# Mutational analysis of a minibinder against a DUF1636 protein

A tryptophan, carried on a loop beside a patch of β-strands, is the most distinctive residue of the site studied here. The target was a DUF1636 domain-containing protein from Alphaproteobacteria, and the binder a 65-residue minibinder. All structures and outcomes below are model predictions, plausible but untested by experiment.

Target sequence: MTTQLTICLTCQKNTGTELYNIMTELGTPDGVKIEGFDCLWSCSSACSVQIKSPGKCGYHLGGFTATEDHAAALIDFAGEYHLSATGEVSFDLWPEAIKGHFMARIPPLK

Starting binder: SEAEKREYARIMAKNMVRTLAGEPVISATVIEKKSEKEFIVEVIGSEDTYPIEVRYDPNYKPAPN

Modelled complex:
């Protein structure tokens, strides 16, 4: 089962592309793939990010900047998401830099 | 206002179904208020119906469509 972490590439000029590059350089756990997408329809926020996997709930997070702090926190969150059978990540497990960036959650995808 | 928060939630939920589920959206209706900033939106897509949890953030402006 593969977890997809999708970064909006076009928000705030190239902030998403920069964040993508930082995350790629840091590396992700096995089973977590980073992808770029041209538009997540969240253009007025800083970089937004989606996390999804077949059969799990999906997350839409926003307000990220192209920093190692945010990149590492997103990777950590995606790792906890990947280990979760339902995709739900208990708030106690959220990296501090992820707190306050939650925008929406969709029920398990088919 | 409450009306503005509900419209925010509707737009965000529609965008979530389009991008995460990959479905065209037929309609979206706020069906529950969980707190001052949290709503459940029922989104009817072309293939399925999704109850989306949305958190209102005044610093965020979802793109309308």
């Amino acid at each position: 089962m593969t977890t997809q972490l999708t970064i909006c590439l076009t928000c705030q000029k190239n902030t998403g592309t920069e964040l993508y590059n930082i995350m790629t350089e840091l590396g992700t756990p096995d089973g977590v793939k980073i992808e770029g997408f041209d538009c997540l329809w969240s253009c007025s926020s800083a970089c937004s990010v989606q996390i999804k996997s077949p059969g799990k709930c999906g997350y839409h997070l926003g307000g990220f900047t192209a920093t190692e702090d945010h990149a590492a926190a997103l990777i950590d969150f995606a790792g906890e998401y990947h280990l979760s059978a339902t995709g739900e990540v208990s708030f106690d497990l959220w990296p501090e830099a992820i707190k306050g960036h939650f925008m929406a959650r969709i029920p398990p995808l088919k | 206002s409450e009306a503005e928060k509900r419209e925010y939630a509707r737009i965000m939920a529609k965008n979530m179904v389009r991008t995460l589920a990959g479905e065209p959206v037929i309609s979206a209706t706020v069906i529950e208020k969980k707190s001052e900033k949290e709503f459940i939106v029922e989104v009817i897509g072309s293939e399925d119906t999704y109850p989306i949890e949305v958190r209102y953030d005044p610093n965020y402006k979802p793109a309308p469509n």

At the outset, the binder's first helix lay across the target's Trp41 and a strand surface that included Gln50, His60 and Ile106. Its third strand paired with the target's backbone at Met103 and Arg105, and its C-terminal loop returned to Trp41. Each round mutated the incumbent, the best binder so far, and compared the result with it.

## Round 1

Arg18→Tyr and Ala21→Gly, both in the helix, together had a negative predicted effect. Arg18 had rested against the target's Trp41, while Ala21 only grazed its Ile106 and Leu109. The mutant could not be placed reliably on the target, so its contacts are unknown. Glycine may have loosened the helix, but neither mutation was tested alone.

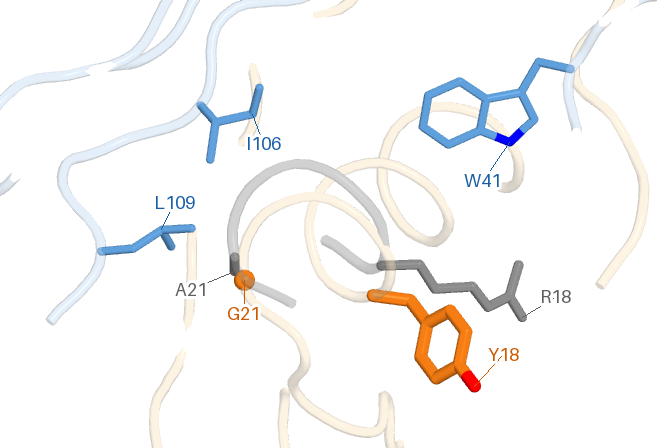
Arg18→Tyr and Ala21→Gly near target Trp41, Ile106 and Leu109, with old side chains gray, new ones orange and target residues blue. Throughout, dashed lines are the polar contacts of just the one model drawn; the description keeps to bonds found in a majority of the models.

## Round 2

Ser1→Gly left the modelled interaction essentially unchanged. Neither residue made a lasting contact with the target from this N-terminal position, and the starting design remained the incumbent.

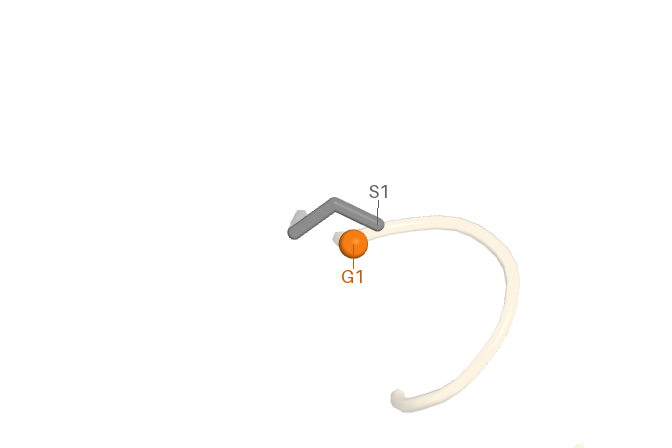
Ser1→Gly, with no target residue near enough to be drawn.

## Round 3

Ala21→Val in the helix and Ala63→Lys in the C-terminal loop made no appreciable predicted difference and were not retained. Valine, like alanine, only brushed the target's Ile106 and Leu109. Lys63 kept the backbone hydrogen bond to target Trp41 but lost alanine's packing against it. The binder's Met16 gained contact with target Arg105 and Ile106 as its Leu20 left Ile106, changes that may have offset one another.

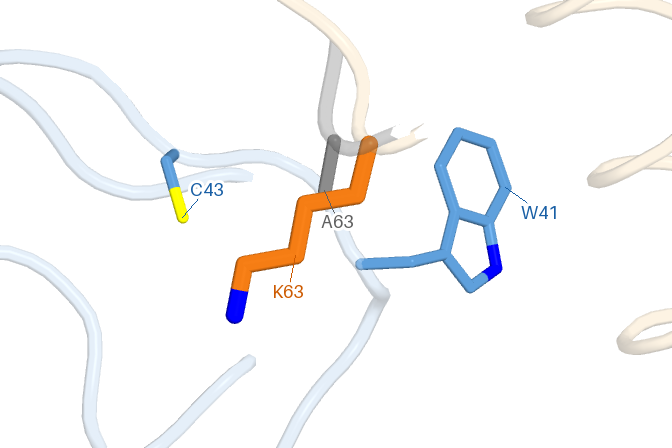
Ala63→Lys beside target Trp41 and Cys43.

## Round 4

Leu20→Met was predicted to stabilize the complex, and the mutant became the incumbent. From the helix, methionine touched the same target residues as leucine: Gln50, Lys52, Gly58 and Ile106. The difference appeared a turn away, where the binder's Met16 now also reached target Trp41, Arg105 and Ile106. A flexible, unbranched side chain at position 20 probably let the helix settle more closely.

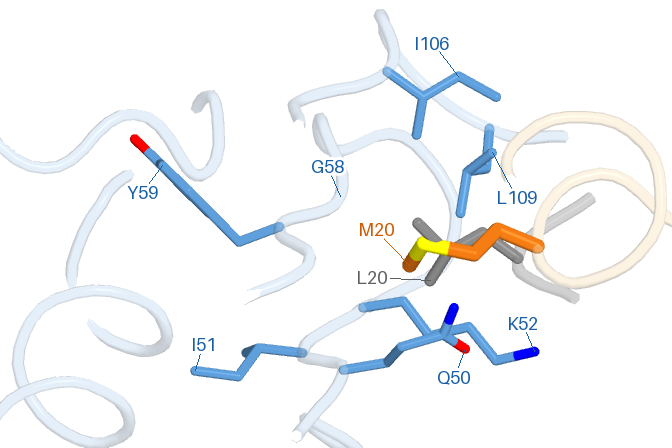
Leu20→Met among target Gln50, Lys52, Gly58 and Ile106.

## Round 5

Met20→Gln, combined with Val54→Ala in the third strand, produced a large predicted loss. Glutamine hydrogen-bonded to the target backbone at Ile51 and Tyr59 but no longer packed against Gly58. Position 54 stayed marginal to target Met103 and Ala104. The binder's Met12 and Met16 left target Trp41, although its Arg18 gained contact there, and its Asp48 lost a salt bridge to target Lys110. The new hydrogen bonds may not have repaid the cost of desolvating an amide, and alanine may also have weakened the strand.

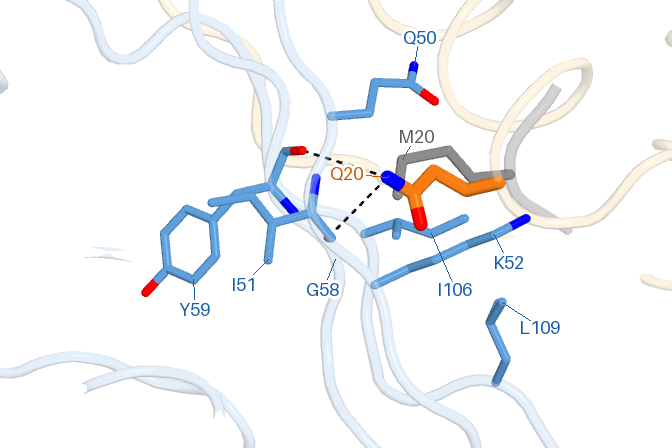
Met20→Gln with target Gln50, Ile51, Lys52, Tyr59 and Ile106.

## Round 6

With Tyr50→Ser, the modelled interaction became much weaker. The tyrosine, in the third strand, had covered the target's Ile106, whereas serine merely skimmed Pro107. The binder's Met12 and Met16 also lost target Trp41, suggesting that the aromatic ring both buried hydrophobic surface and helped to position the helix.

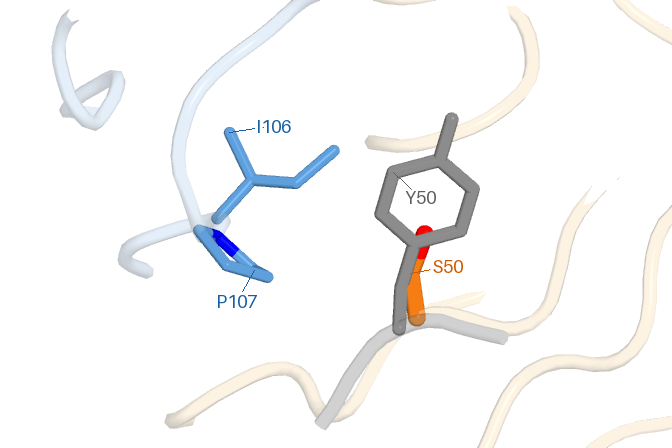
Tyr50→Ser next to target Ile106 and Pro107.

## Round 7

A binder carrying Met12→Ser and Ala21→Met was predicted to bind worse. Met12 had bridged from the helix to the target's Trp41 and Met103, but serine reached only Trp41, and the salt bridge to target Lys110 disappeared. Met21 did pack against target Ile106 and Leu109, and the binder's Tyr50 and Pro62 gained contacts too. These additions apparently failed to make up for the losses.

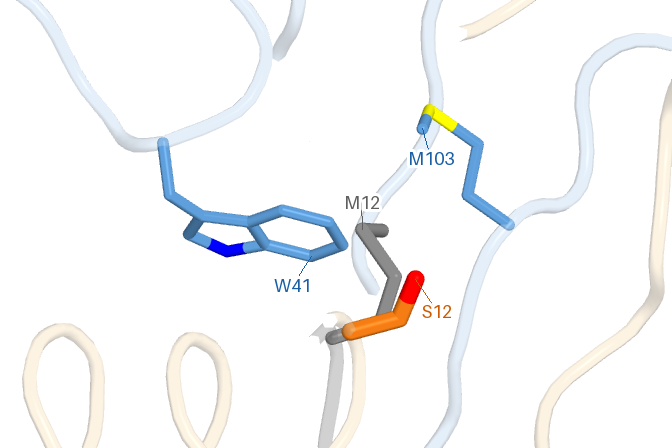
Met12→Ser beside target Trp41 and Met103.

## Round 8

Met20→Ile and Ala21→Asp were predicted to destabilize the complex severely. Isoleucine touched the target's Ile106 and Leu109 but abandoned Gln50, Lys52 and Gly58, while aspartate found no stable partner. The binder's Met12 and Met16 again came off target Trp41. Poor reach from a β-branched residue and a charge beside hydrophobic surface were both plausible causes, and both new residues tend to disfavor helices.

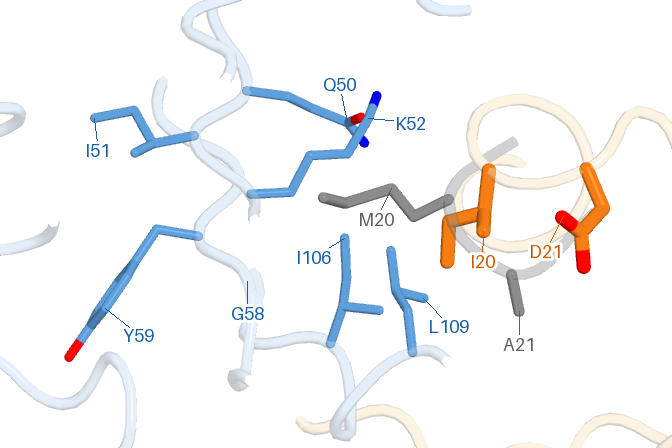
Met20→Ile and Ala21→Asp near target Gln50, Lys52, Gly58, Ile106 and Leu109.

## Round 9

The predicted effect of Ile52→Leu and Glu53→Gln, neighbors in the third strand, was negative. Leucine still packed against the target's Ile106. Glutamine preserved the backbone pairing with target Arg105, but an ordinary hydrogen bond replaced the salt bridge and packing against that arginine was lost. The missing charge may have mattered, as may leucine's lower preference for strands.

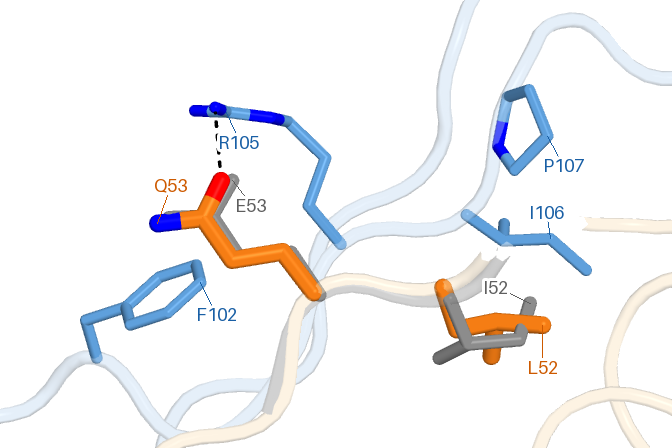
Ile52→Leu and Glu53→Gln facing target Phe102, Arg105 and Ile106.

## Round 10

Glu53→Arg, together with Pro62→Glu in the C-terminal loop, also gave a predicted loss. Arginine retained the backbone pairing and the packing against target Phe102 and Arg105, but set a positive charge beside Arg105 where a salt bridge had been. Glu62 gave up proline's faint contact with target Trp41. Together with the previous round, this suggested a preference for an acid at position 53, although that position was never mutated alone.

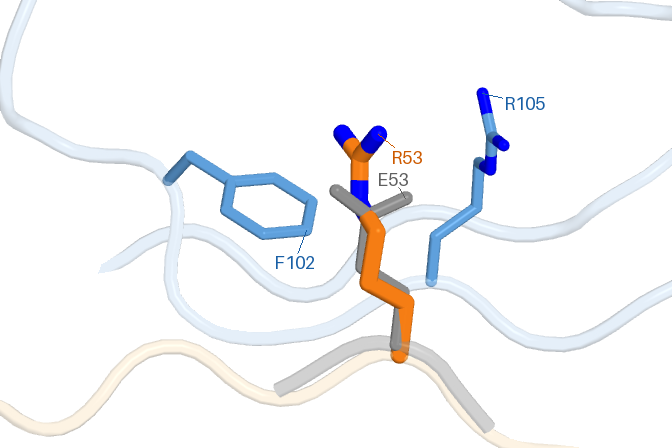
Glu53→Arg opposite target Phe102 and Arg105.

## Round 11

Asn59→Met was about neutral in the prediction and was not kept. The loop asparagine had lightly touched the target's Ser44 and Ser45, and the mutant formed a backbone hydrogen bond to Ser45. The methionine side chain found no surface to pack against.

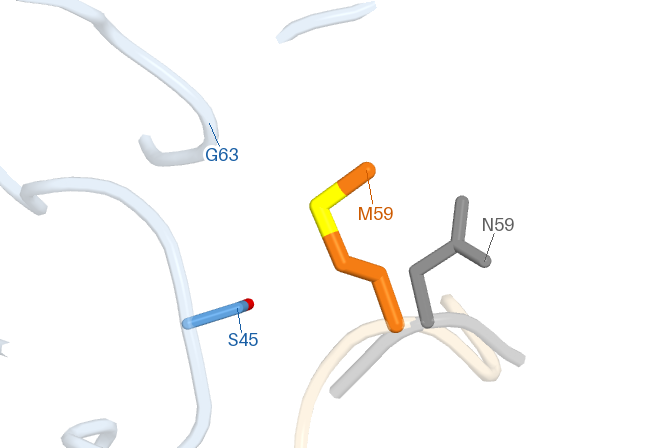
Asn59→Met near target Ser45 and Gly63.

## Round 12

Tyr60→Ala and Ala63→Lys brought a predicted gain, and both passed into the new incumbent. Tyr60 had packed against the target's Met103, whereas alanine only brushed Met103 and Ser44. Lys63 again kept the backbone bond to target Trp41 without the packing. These reduced contacts did not explain the gain. Ala63→Lys had been part of a neutral pair in round 3, which hinted that removing the bulky ring helped the loop, but did not establish it.

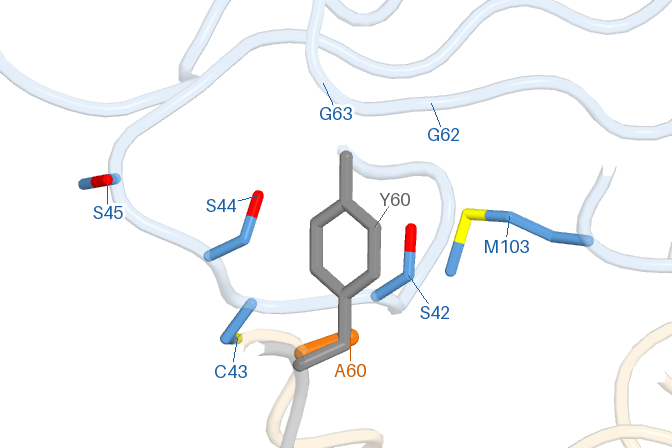
Tyr60→Ala alongside target Ser42, Ser44, Ser45 and Met103.

## Round 13

Met16→His was predicted to bind far worse. Met16 had extended from the helix into the middle of the site, touching the target's Trp41, His60, Ala104, Arg105 and Ile106. With histidine, no dependable binding arrangement emerged. A rigid, polar ring probably could not fill a space suited to a pliable hydrophobic chain.

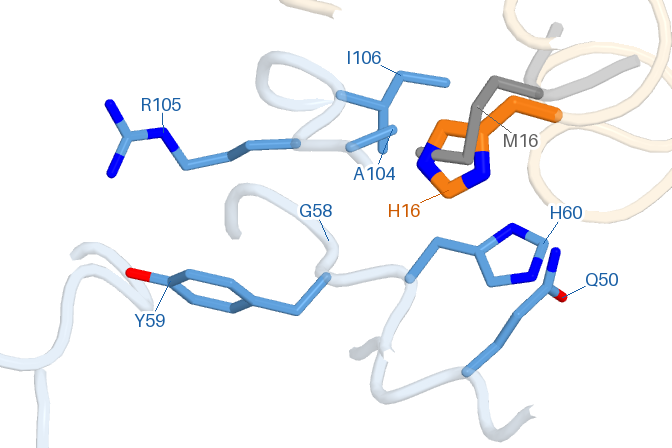
Met16→His near target His60, Ala104, Arg105 and Ile106.

## Round 14

The modelled interaction weakened with Met20→Gln and Pro62→Val. This time glutamine hydrogen-bonded to the target's Gln50, and it again lost methionine's contact with Gly58. Valine, like proline, was peripheral to target Trp41. Glutamine had now accompanied a predicted loss with two different partner mutations, consistent with a nonpolar preference at position 20.

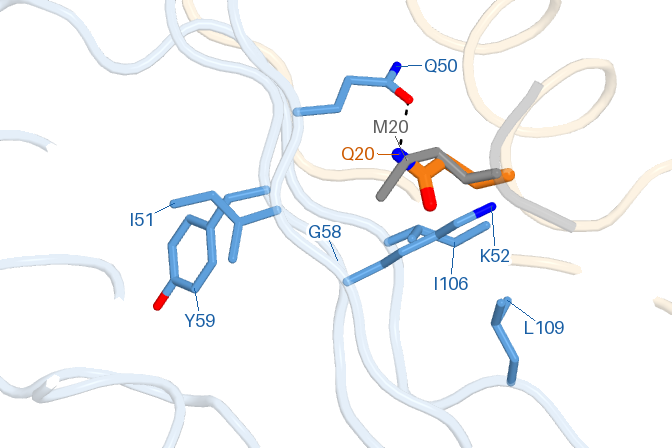
Met20→Gln among target Gln50, Lys52, Gly58 and Ile106.

## Round 15

Ile52→Met was predicted to destabilize the complex. Methionine kept the contact with target Ile106 and added Arg105, and further contacts appeared elsewhere. However, the binder's Met12 and Met16 lost target Trp41, and Met16 also lost target Ala104. As with leucine in round 9, removing β-branching from the strand may have disturbed the seating of the helix.

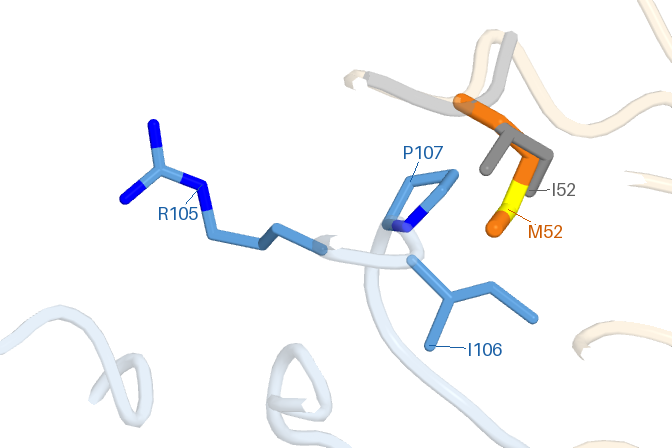
Ile52→Met against target Arg105, Ile106 and Pro107.

## Round 16

A large predicted loss followed Asn15→Val in the helix and Pro51→Phe in the third strand. Valine still packed against the target's Trp41, but phenylalanine scarcely reached target Pro107, on which proline had rested. The binder's Met16 lost target Trp41, and new contacts from its Met12 and C-terminal loop apparently did not compensate. Either mutation could have been responsible.

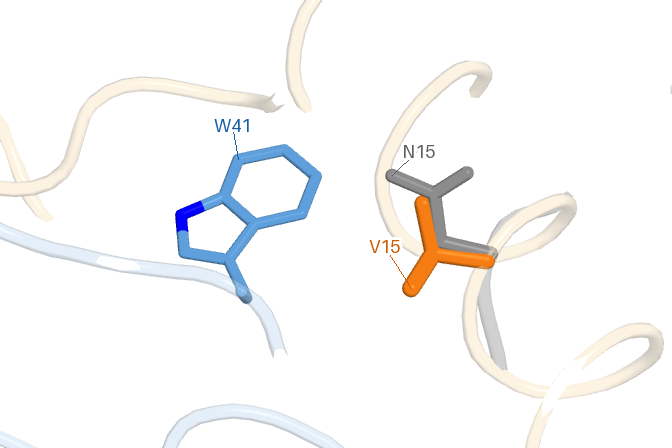
Asn15→Val beside target Trp41.

## Round 17

With Ser1→Gly and Pro24→Glu, the modelled interaction became stronger, and the mutant replaced the incumbent. Neither loop position held a persistent contact with the target before or after, so the contacts offered no explanation. Ser1→Gly alone had been neutral in round 2, which pointed tentatively to an indirect effect of Pro24→Glu.

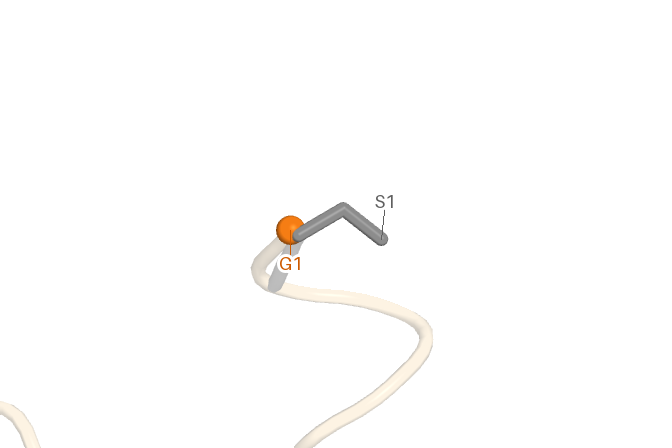
Ser1→Gly, with no target residue within drawing range.

## The final design and the preferences of the site

The best design carried Ser1→Gly, Leu20→Met, Pro24→Glu, Tyr60→Ala and Ala63→Lys. It was predicted to bind far better than the starting design, with a confidently modelled interface.

Final binder: GEAEKREYARIMAKNMVRTMAGEEVISATVIEKKSEKEFIVEVIGSEDTYPIEVRYDPNAKPKPN

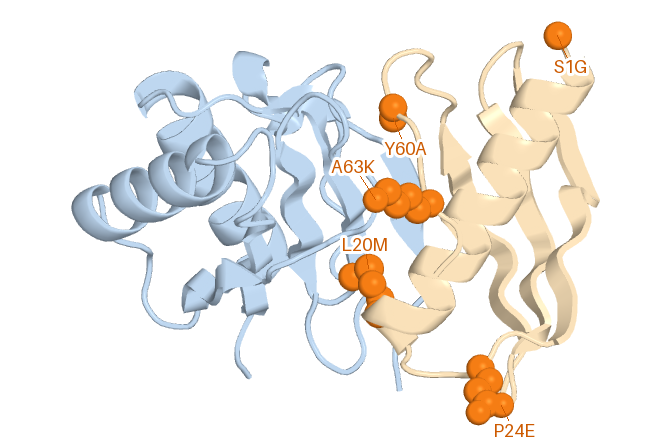
The final complex, with the target pale blue, the binder pale orange and side chains that differ from the start as orange spheres.

The predictions favored a helix presenting long, flexible, nonpolar side chains: Met12 against target Trp41 and Met103, Met16 at the center of the site, and Met20 across target Gln50, Lys52, Gly58 and Ile106. Loss of contact between Met16 and target Trp41 recurred in many of the poorer designs. The binder's Thr19 supplied a hydrogen bond to target Gln50.

On the binder's strand, the predictions favored an aromatic residue at position 50 and isoleucine at 52 over target Ile106, and less certainly proline at 51 and an acid at 53 facing target Arg105. Backbone pairing from positions 53 and 55 and the salt bridge from Asp48 to target Lys110 completed this edge. The C-terminal loop ultimately held the target's Trp41 and Ser44 through backbone hydrogen bonds and needed no ring at position 60.

The clearest changes to avoid, according to the model, were histidine at 16, serine at 50 and methionine at 52. Serine at 12, glutamine or isoleucine at 20 and loss of the acid at 53 also appeared unfavorable, though only in combination with other mutations.